Client: What surface of the target does this nanobody cover? The target is the 3'-phosphoesterase domain of bacterial DNA ligase D: MRAYVLHKHKADKAGLHYDFRYERNGKLYSWALPKGMPPIGEKRLAIYTEPHSMEWKNFEGKIPKGEYGAGEVEIYDKGNLEIIEEKPSEKITFILNGRRYEGKYSLVRLDKEKWLMIKSSK

The starting nanobody, numbered sequentially along its chain, is: QVQLQESGGGLVQPGGSLRLSCIASGRTSGIDFMGWFRQVPGKERTFVSGIITDRDDTYYVNSVKGRFTISRDRAKNTVYLQMNSLKPEDTAVYYCAAVDVAELKHYWGQGTQVTVSS

The predicted pose of the binder on its target:
Amino acid sequence: MRAYVLHKHKADKAGLHYDFRYERNGKLYSWALPKGMPPIGEKRLAIYTEPHSMEWKNFEGKIPKGEYGAGEVEIYDKGNLEIIEEKPSEKITFILNGRRYEGKYSLVRLDKEKWLMIKSSK
Amino acid sequence: QVQLQESGGGLVQPGGSLRLSCIASGRTSGIDFMGWFRQVPGKERTFVSGIITDRDDTYYVNSVKGRFTISRDRAKNTVYLQMNSLKPEDTAVYYCAAVDVAELKHYWGQGTQVTVSS
């Protein structure tokens, strides 16, 4: 079981979006979701960013002006994640167990930075 | 297999407009994403705009928001990129892309040159 956190980020520059993060090898692998987590049967764009340190797992608060991602961050969801299938650099399928979001999801790569997050009906 | 054919590129002055088209043919029913990427010589191809085909949700890189509009004609299997208020930094080869998520297949067009200069 891996730690999972979903940050709601009211960024000064980029505007409101969500950051999906999960723990792997002591880092938080992260994707920005401009339109949030997908409902069942839907796909949403997910933008891969550089892994964050584990300090971000419990972070809430203000990122100061002048810094990357300046704005306000809150924990919108948290819980556990289990990877059930992986094709390196192409696809990750996982079971999410959060307070708000649960079920089977996939992240599928479009290019180096742009991915699709998909929620399966199961 | 899916084939993609771009058109609509060209030379335009700063502040001008162009409309790119991408016609998809072949087995298009499995395509989950269609969109536009651009490449400046010596650099990686980068995302510009895209449509997720199930609900036609659209996405844009921040540098083109408010200037570019992506749209799709489902009946013609065609995706359009309306490019307004063009800037010199928009100069690139523009590629149409389509992705079949289930088969993990990416399809690319040949590219169309867009040049923005005075």
């Amino acid at each position: 079981m891996r730690a999972y956190v979903l940050h709601k980020h009211k960024a000064d520059k980029a505007g409101l979006h969500y950051d999906f993060r999960y723990e792997r090898n002591g880092k938080l692998y992260s994707w920005a979701l401009p339109k949030g987590m997908p409902p069942i049967g839907e796909k949403r764009l997910a933008i891969y960013t550089e892994p964050h340190s584990m300090e971000w797992k419990n972070f809430e608060g203000k990122i100061p002006k002048g810094e990357y991602g300046a704005g306000e961050v809150e924990i919108y969801d948290k819980g556990n994640l289990e990877i059930i299938e992986e094709k390196p650099s192409e696809k990750i399928t996982f079971i999410l167990n959060g307070r708000r979001y649960e079920g089977k999801y996939s992240l599928v790569r479009l290019d180096k930075e742009k991915w699709l997050m998909i929620k399966s009906s199961k | 297999q899916v084939q993609l054919q771009e058109s609509g590129g060209g030379l335009v002055q700063p502040g001008g407009s162009l409309r790119l088209s991408c016609i998809a043919s072949g087995r298009t029913s499995g395509i989950d994403f269609m969109g536009w990427f651009r490449q400046v010589p010596g650099k990686e191809r980068t995302f510009v705009s895209g449509i997720i085909t199930d609900r036609d949700d659209t996405y844009y890189v921040n540098s083109v928001k408010g200037r570019f509009t992506i749209s799709r004609d489902r009946a013609k299997n065609t995706v359009y990129l309306q490019m307004n208020s063009l800037k010199p930094e928009d100069t690139a080869v523009y590629y149409c892309a389509a992705v079949d998520v289930a088969e993990l297949k990416h399809y690319w067009g040949q590219g169309t040159q867009v040049t923005v200069s005075s």

Consultant: It covers strands and nearby loops, where the target's hydrophobic L45, V108, L110 and L116 lie among charged residues such as K35, E42, K43 and D111. Every structure and effect I describe comes from a prediction model, and real binding may differ.

Client: Which direction does affinity move with D54K and H106Q in the nanobody?

Consultant: Sharply downward, the model predicts, leaving no reliable pose. In CDR2, D54 grazes the target's K43, which lysine might repel. In CDR3, H106 hydrogen-bonds to the target's R109 and L110 backbone. Either substitution could be responsible.

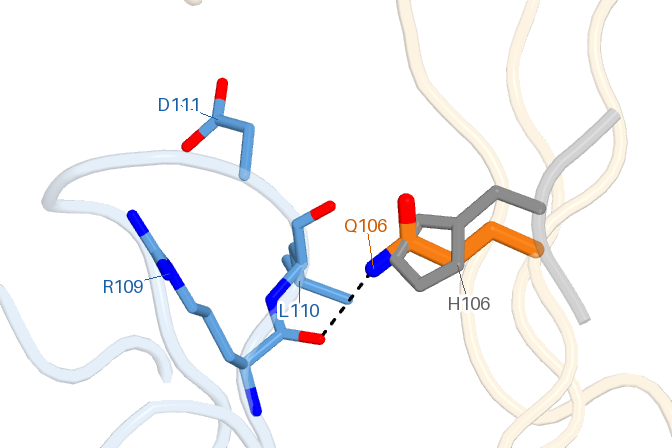
H106Q beside the target's R109, L110 and D111, with the old side chain gray, the new one orange and target residues blue. These views use one predicted model apiece and draw its polar contacts as dashes; the text follows the consensus of the predictions, so the two can differ.

Client: Would you expect V99M with E103K to help engagement?

Consultant: Yes, it should help, and this variant becomes the working design. Both positions are in CDR3. Methionine, longer and more flexible than valine, keeps the packing on the target's L110, while neither residue at 103 makes steady contact. The nanobody's R45 and W108 gain contacts with the target's D111, and its V101 with I118, although its L104 leaves K87. The interface may settle differently, but neither substitution can take sole credit.

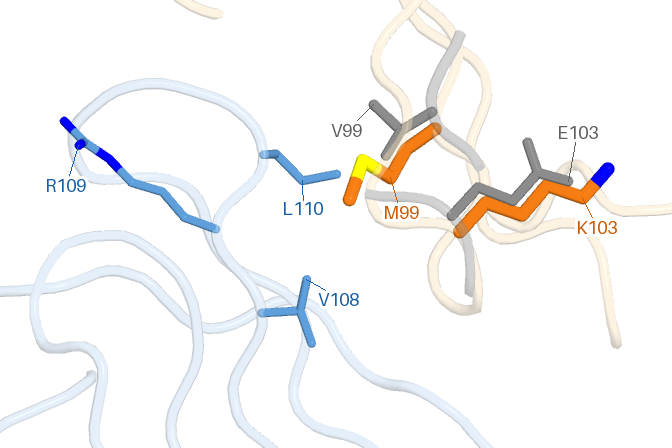
V99M and E103K, with the target's V108, R109 and L110.

Client: Is the I52K variant worse at binding than the working design?

Consultant: Yes, it is predicted to be far worse, with no dependable placement. I52 in CDR2 rests against the target's K43 and L116. Lysine plausibly suits neither, bringing positive charge to another lysine and a hydrophobic patch.

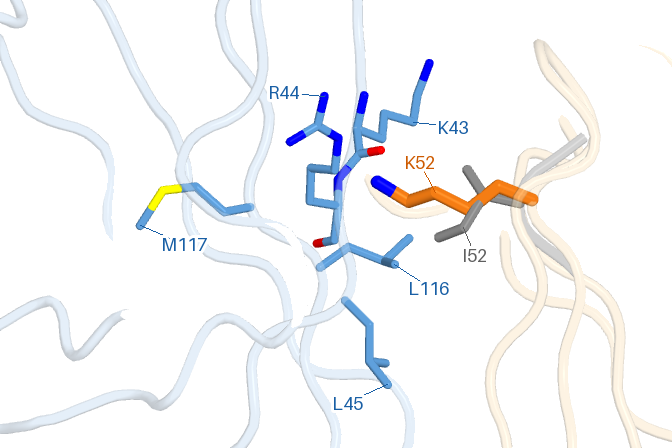
I52K overlaid on the earlier pose, near the target's K43, R44 and L116.

Client: Where does Y59H take affinity?

Consultant: Steeply down in the prediction, and the pose becomes uncertain. Y59 in CDR2 lies against the target's P34, K35 and L45 and hydrogen-bonds to the L45 backbone. Histidine is probably too short to do both jobs.

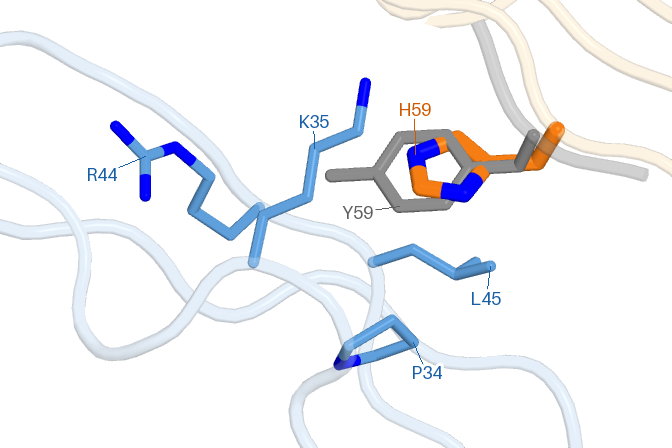
Y59H with the target's P34, K35, R44 and L45.

Client: Should D32K with L104R help the nanobody engage?

Consultant: No, it should hinder engagement greatly; no convincing complex emerges. D32 in CDR1 forms a salt bridge with the target's K43, so reversing its charge may bring repulsion. L104 in CDR3 touches the target's E90 and K91, a mixed setting for arginine. The two effects cannot be separated.

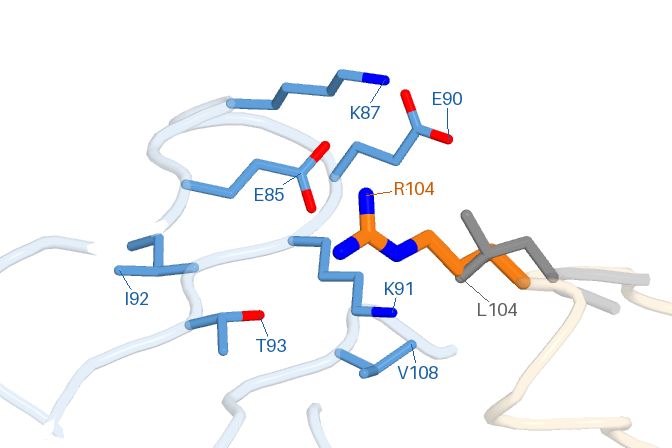
L104R overlaid on the earlier pose, near the target's E90, K91 and V108.

Client: Is the variant with V101S and L104Q a worse binder?

Consultant: Yes, much worse, as modelled. V101 in CDR3 packs against the target's V108 and I118, which serine only brushes. Glutamine at 104 keeps the target's K91 but loses E90. Making both side chains polar seems to thin the packing here.

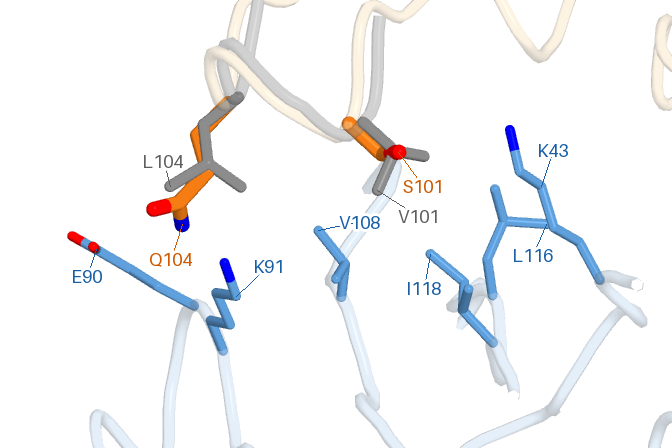
V101S and L104Q with the target's E90, K91, V108 and I118.

Client: Which way does affinity go with F33Y and T58L?

Consultant: Downward, by prediction. Tyrosine at 33 in CDR1 still meets the target's L110, and 58 in CDR2 keeps its backbone hydrogen bond to the target's K35. The nanobody's D57 even gains a salt bridge with the target's R44, so the contacts don't explain the decline.

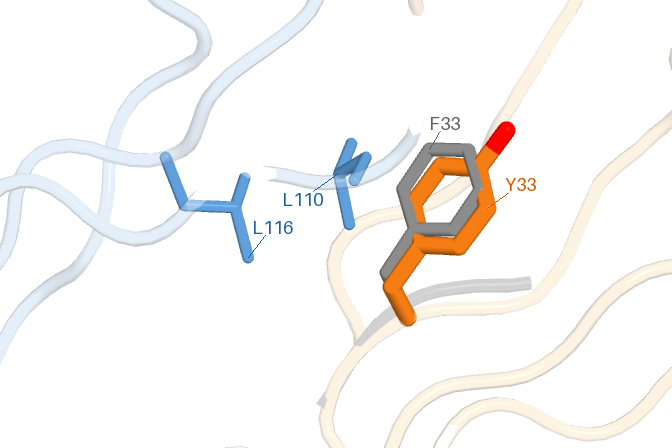
F33Y beside the target's L110 and L116.

Client: Would you expect L104M with H106F to help?

Consultant: No, predicted engagement seems unaffected, so the working design stays. Methionine trades the target's E90 for V108 while keeping K91. Phenylalanine gives up histidine's hydrogen bonds but packs against the target's L110 and D111. Gains and losses may cancel.

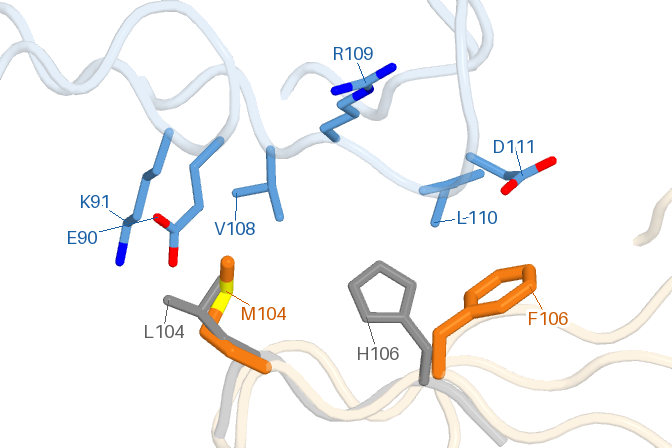
L104M and H106F with the target's K91, V108, L110 and D111.

Client: Does D32Y with D54N bind worse than the working design?

Consultant: Yes, far worse in the model, which cannot place it reliably. Both aspartates engage the target's K43, D32 by a salt bridge and D54 by a hydrogen bond to its backbone. Removing both negative charges probably leaves that lysine poorly matched.

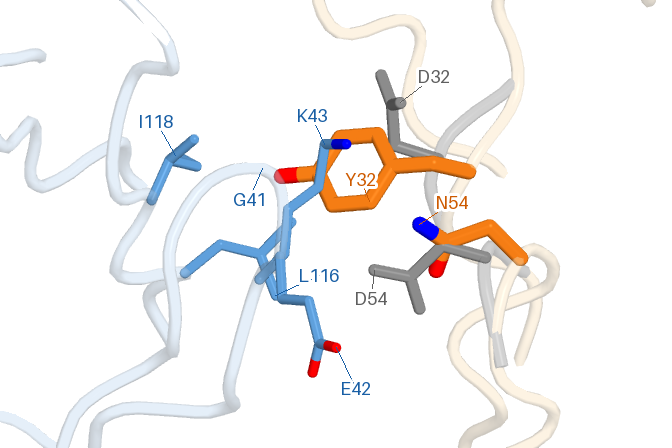
D32Y and D54N overlaid on the earlier pose, near the target's E42 and K43.

Client: How does affinity shift with F33Y and Y59V?

Consultant: Predicted affinity falls a long way, with no settled pose. F33 sits on the target's L110, and tyrosine keeps that contact when paired with T58L. Suspicion therefore falls more on valine, which lacks Y59's ring and the hydroxyl to reach the target's L45 backbone.

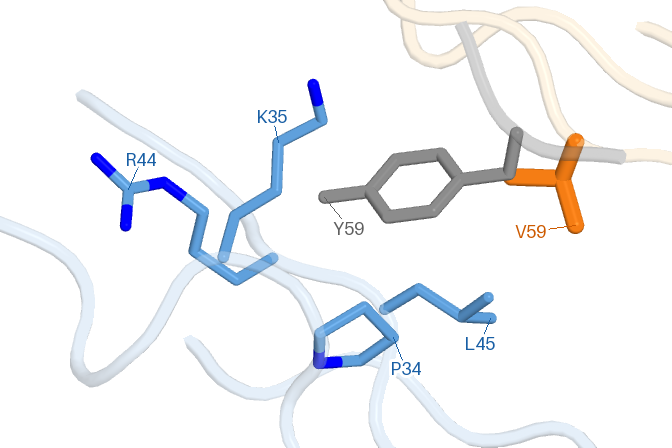
Y59V with the target's P34, K35 and L45.

Client: Would L104Y help engagement?

Consultant: Yes, it should help, and it joins the working design. Leucine touches the target's E90 and K91, whereas tyrosine touches E90 and V108. A broad ring with a polar tip plausibly suits this border between hydrophobic and charged surface.

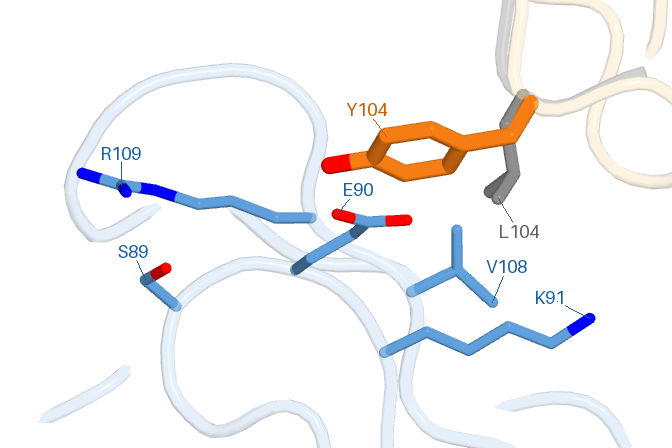
L104Y with the target's E90, K91 and V108.

Client: Is the variant with D32W and I52D worse?

Consultant: Yes, predicted binding is far poorer, without a trustworthy pose. Tryptophan cannot replace D32's salt bridge to the target's K43. Aspartate puts charge where I52 packs against the target's K43, R44 and L116. Either change might be enough.

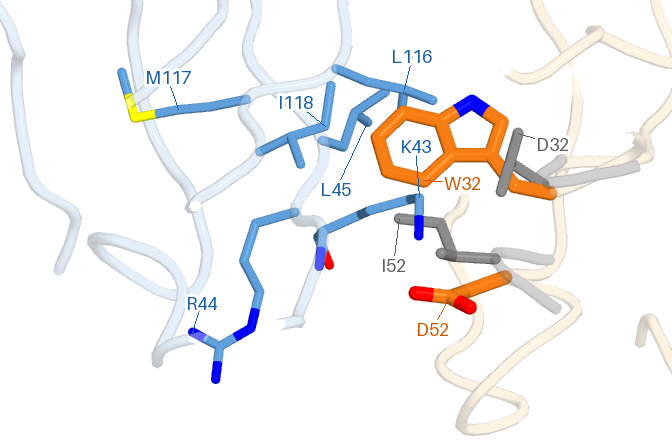
D32W and I52D overlaid on the earlier pose, near the target's K43, R44 and L116.

Client: Which direction does affinity take with I52Q?

Consultant: Far downward, the model suggests, and the placement is unreliable. Glutamine is uncharged, so charge alone cannot explain the trouble at 52. Isoleucine's compact, nonpolar shape probably matters against the target's L116 and the stems of K43 and R44.

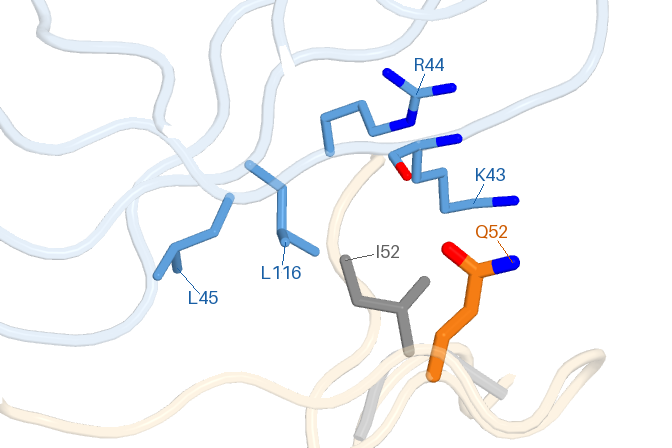
I52Q overlaid on the earlier pose, near the target's K43, R44 and L116.

Client: Do you expect H106I to help?

Consultant: No, it should hinder engagement. Isoleucine still packs against the target's L110 but cannot make histidine's hydrogen bonds to the R109 and L110 backbone. Phenylalanine also lacks them, but may compensate through its added contact with the target's D111.

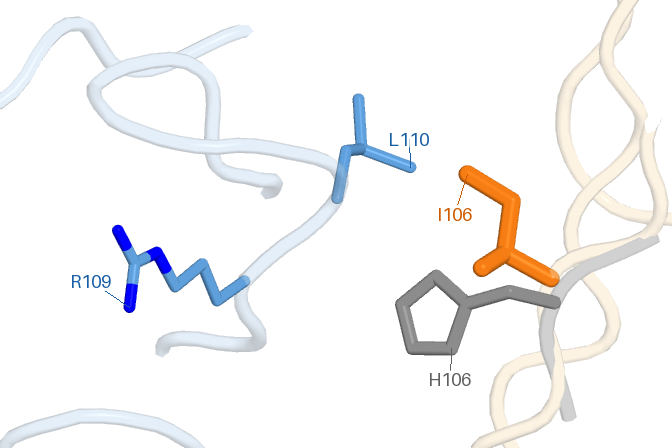
H106I beside the target's R109 and L110.

Client: Is D32P with D57Y worse than the working design?

Consultant: Yes, predicted to be much worse, with no clear docking position. Proline removes D32's salt bridge to the target's K43 and may distort CDR1. D57 in CDR2 only skims the target's K35 and R44, though its charge could complement them in a way tyrosine cannot.

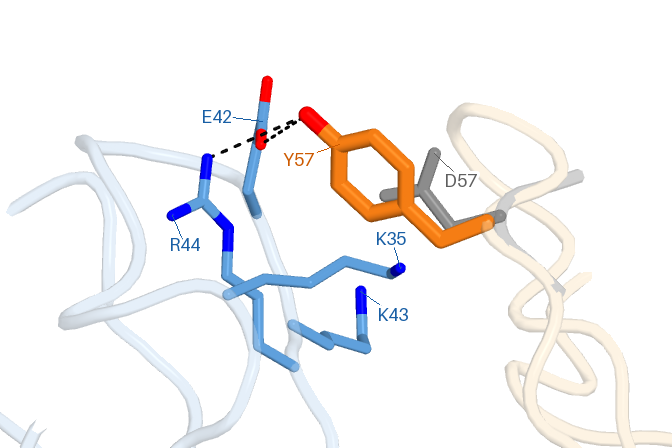
D57Y with the target's K35, K43 and R44.

Client: What direction does affinity move with I31T and R55N?

Consultant: Upward, as computed, and both enter the working design. Position 31 in CDR1 has no steady contact before or after. In CDR2, asparagine at 55 replaces arginine's salt bridge to the target's E42 with a hydrogen bond. The nanobody's D54 and D57 gain salt bridges to the target's K43 and K35 respectively, while I52 loosens its packing. CDR2 may fit this basic patch better without arginine, though I31T could contribute.

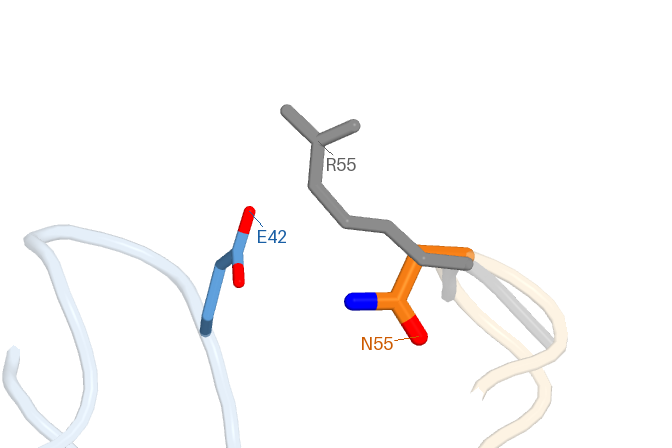
R55N beside the target's E42.

Client: Should H106Y help the nanobody engage?

Consultant: No, it should hinder engagement severely, and no credible pose remains. Tyrosine may be unable to reproduce histidine's hydrogen bonds to the target's R109 and L110 backbone. Since phenylalanine is tolerated alongside L104M, the extra hydroxyl or the changed background may matter; the contacts don't settle it.

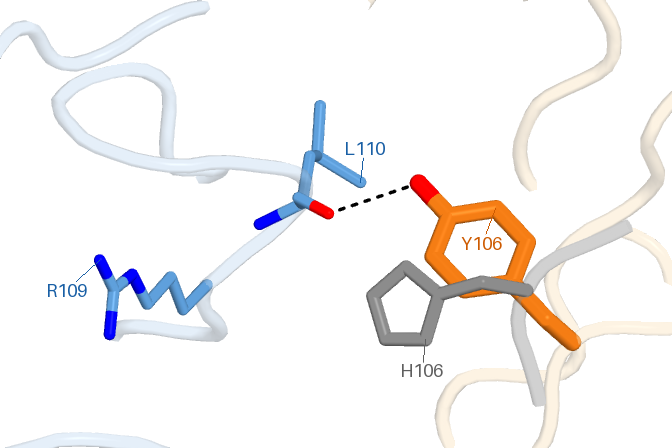
H106Y beside the target's R109 and L110.

Client: Is the variant with Y59H and Y104L a worse binder?

Consultant: Yes, far worse by prediction, with its position unresolved. Y59 now packs against the target's K35, R44 and L45, and Y104 against E90 and V108. Each substitution reinstates a residue that already compares poorly with tyrosine, so both may contribute.

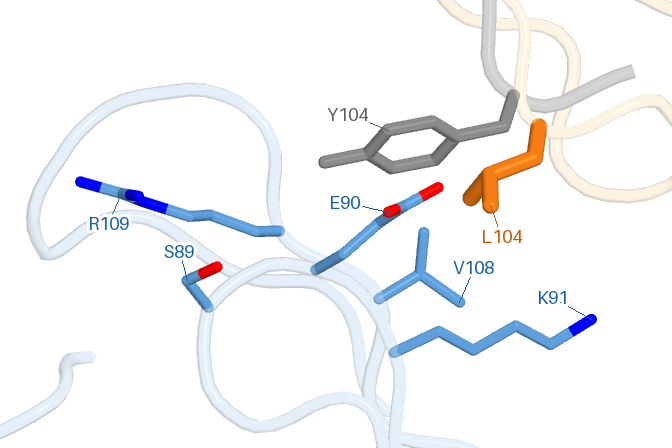
Y104L with the target's E90, K91 and V108.

Client: Which way do I52F and Y104D move affinity?

Consultant: Strongly downward in the model, again without a firm pose. I52 now only grazes the target's K43 and L116, but phenylalanine could still be too bulky. Aspartate removes Y104's ring from the target's V108 and puts negative charge near its E90. Neither effect is isolated.

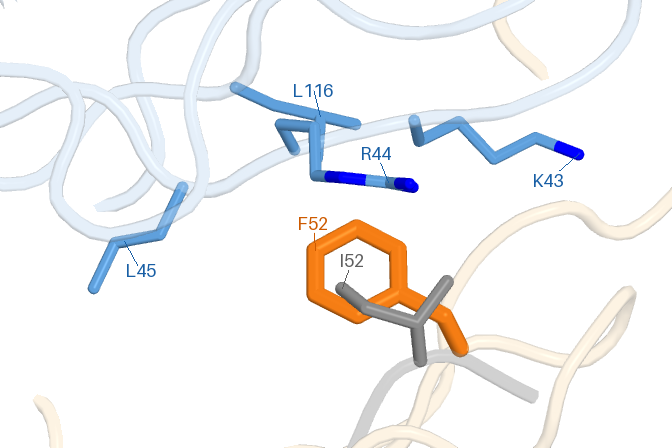
I52F overlaid on the earlier pose, near the target's K43, R44 and L116.

Client: Which design is best overall?

Consultant: The one carrying I31T, R55N, V99M, E103K and L104Y. It is predicted to bind far better than the start, with a confidently modelled interface. Its sequence is: QVQLQESGGGLVQPGGSLRLSCIASGRTSGTDFMGWFRQVPGKERTFVSGIITDNDDTYYVNSVKGRFTISRDRAKNTVYLQMNSLKPEDTAVYYCAAMDVAKYKHYWGQGTQVTVSS

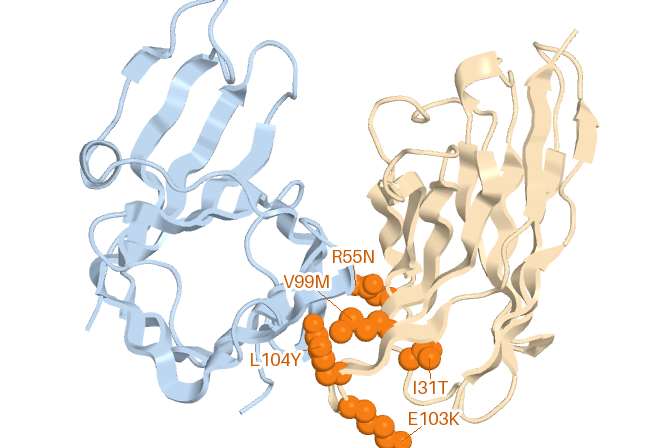
The final complex, with the target pale blue, the nanobody pale orange and side chains that differ from the start as orange spheres.

Client: What does this target want from a binder?

Consultant: The predictions favor acidic side chains facing its lysines: the nanobody's D32 and D54 at K43, and D57 at K35, with neutral N55 hydrogen-bonding to the target's E42. They favor nonpolar packing on the target's V108, L110 and I118, supplied by the nanobody's F33, M99 and V101. The nanobody's framework F37, R45 and W108 meet the target's D111.

The clearest preferences, supported by single substitutions, are at four nanobody positions. They are isoleucine at 52, tyrosine at 59 for packing and bonding to the target's L45, tyrosine at 104 between the target's E90 and V108, and histidine at 106 for the target's R109 and L110 backbone.

The predictions disfavor polar or charged residues at 52, smaller ones at 59, and isoleucine or tyrosine at 106. Losing the acid at 32 or making 101 polar also looks risky, though that evidence comes only from paired substitutions.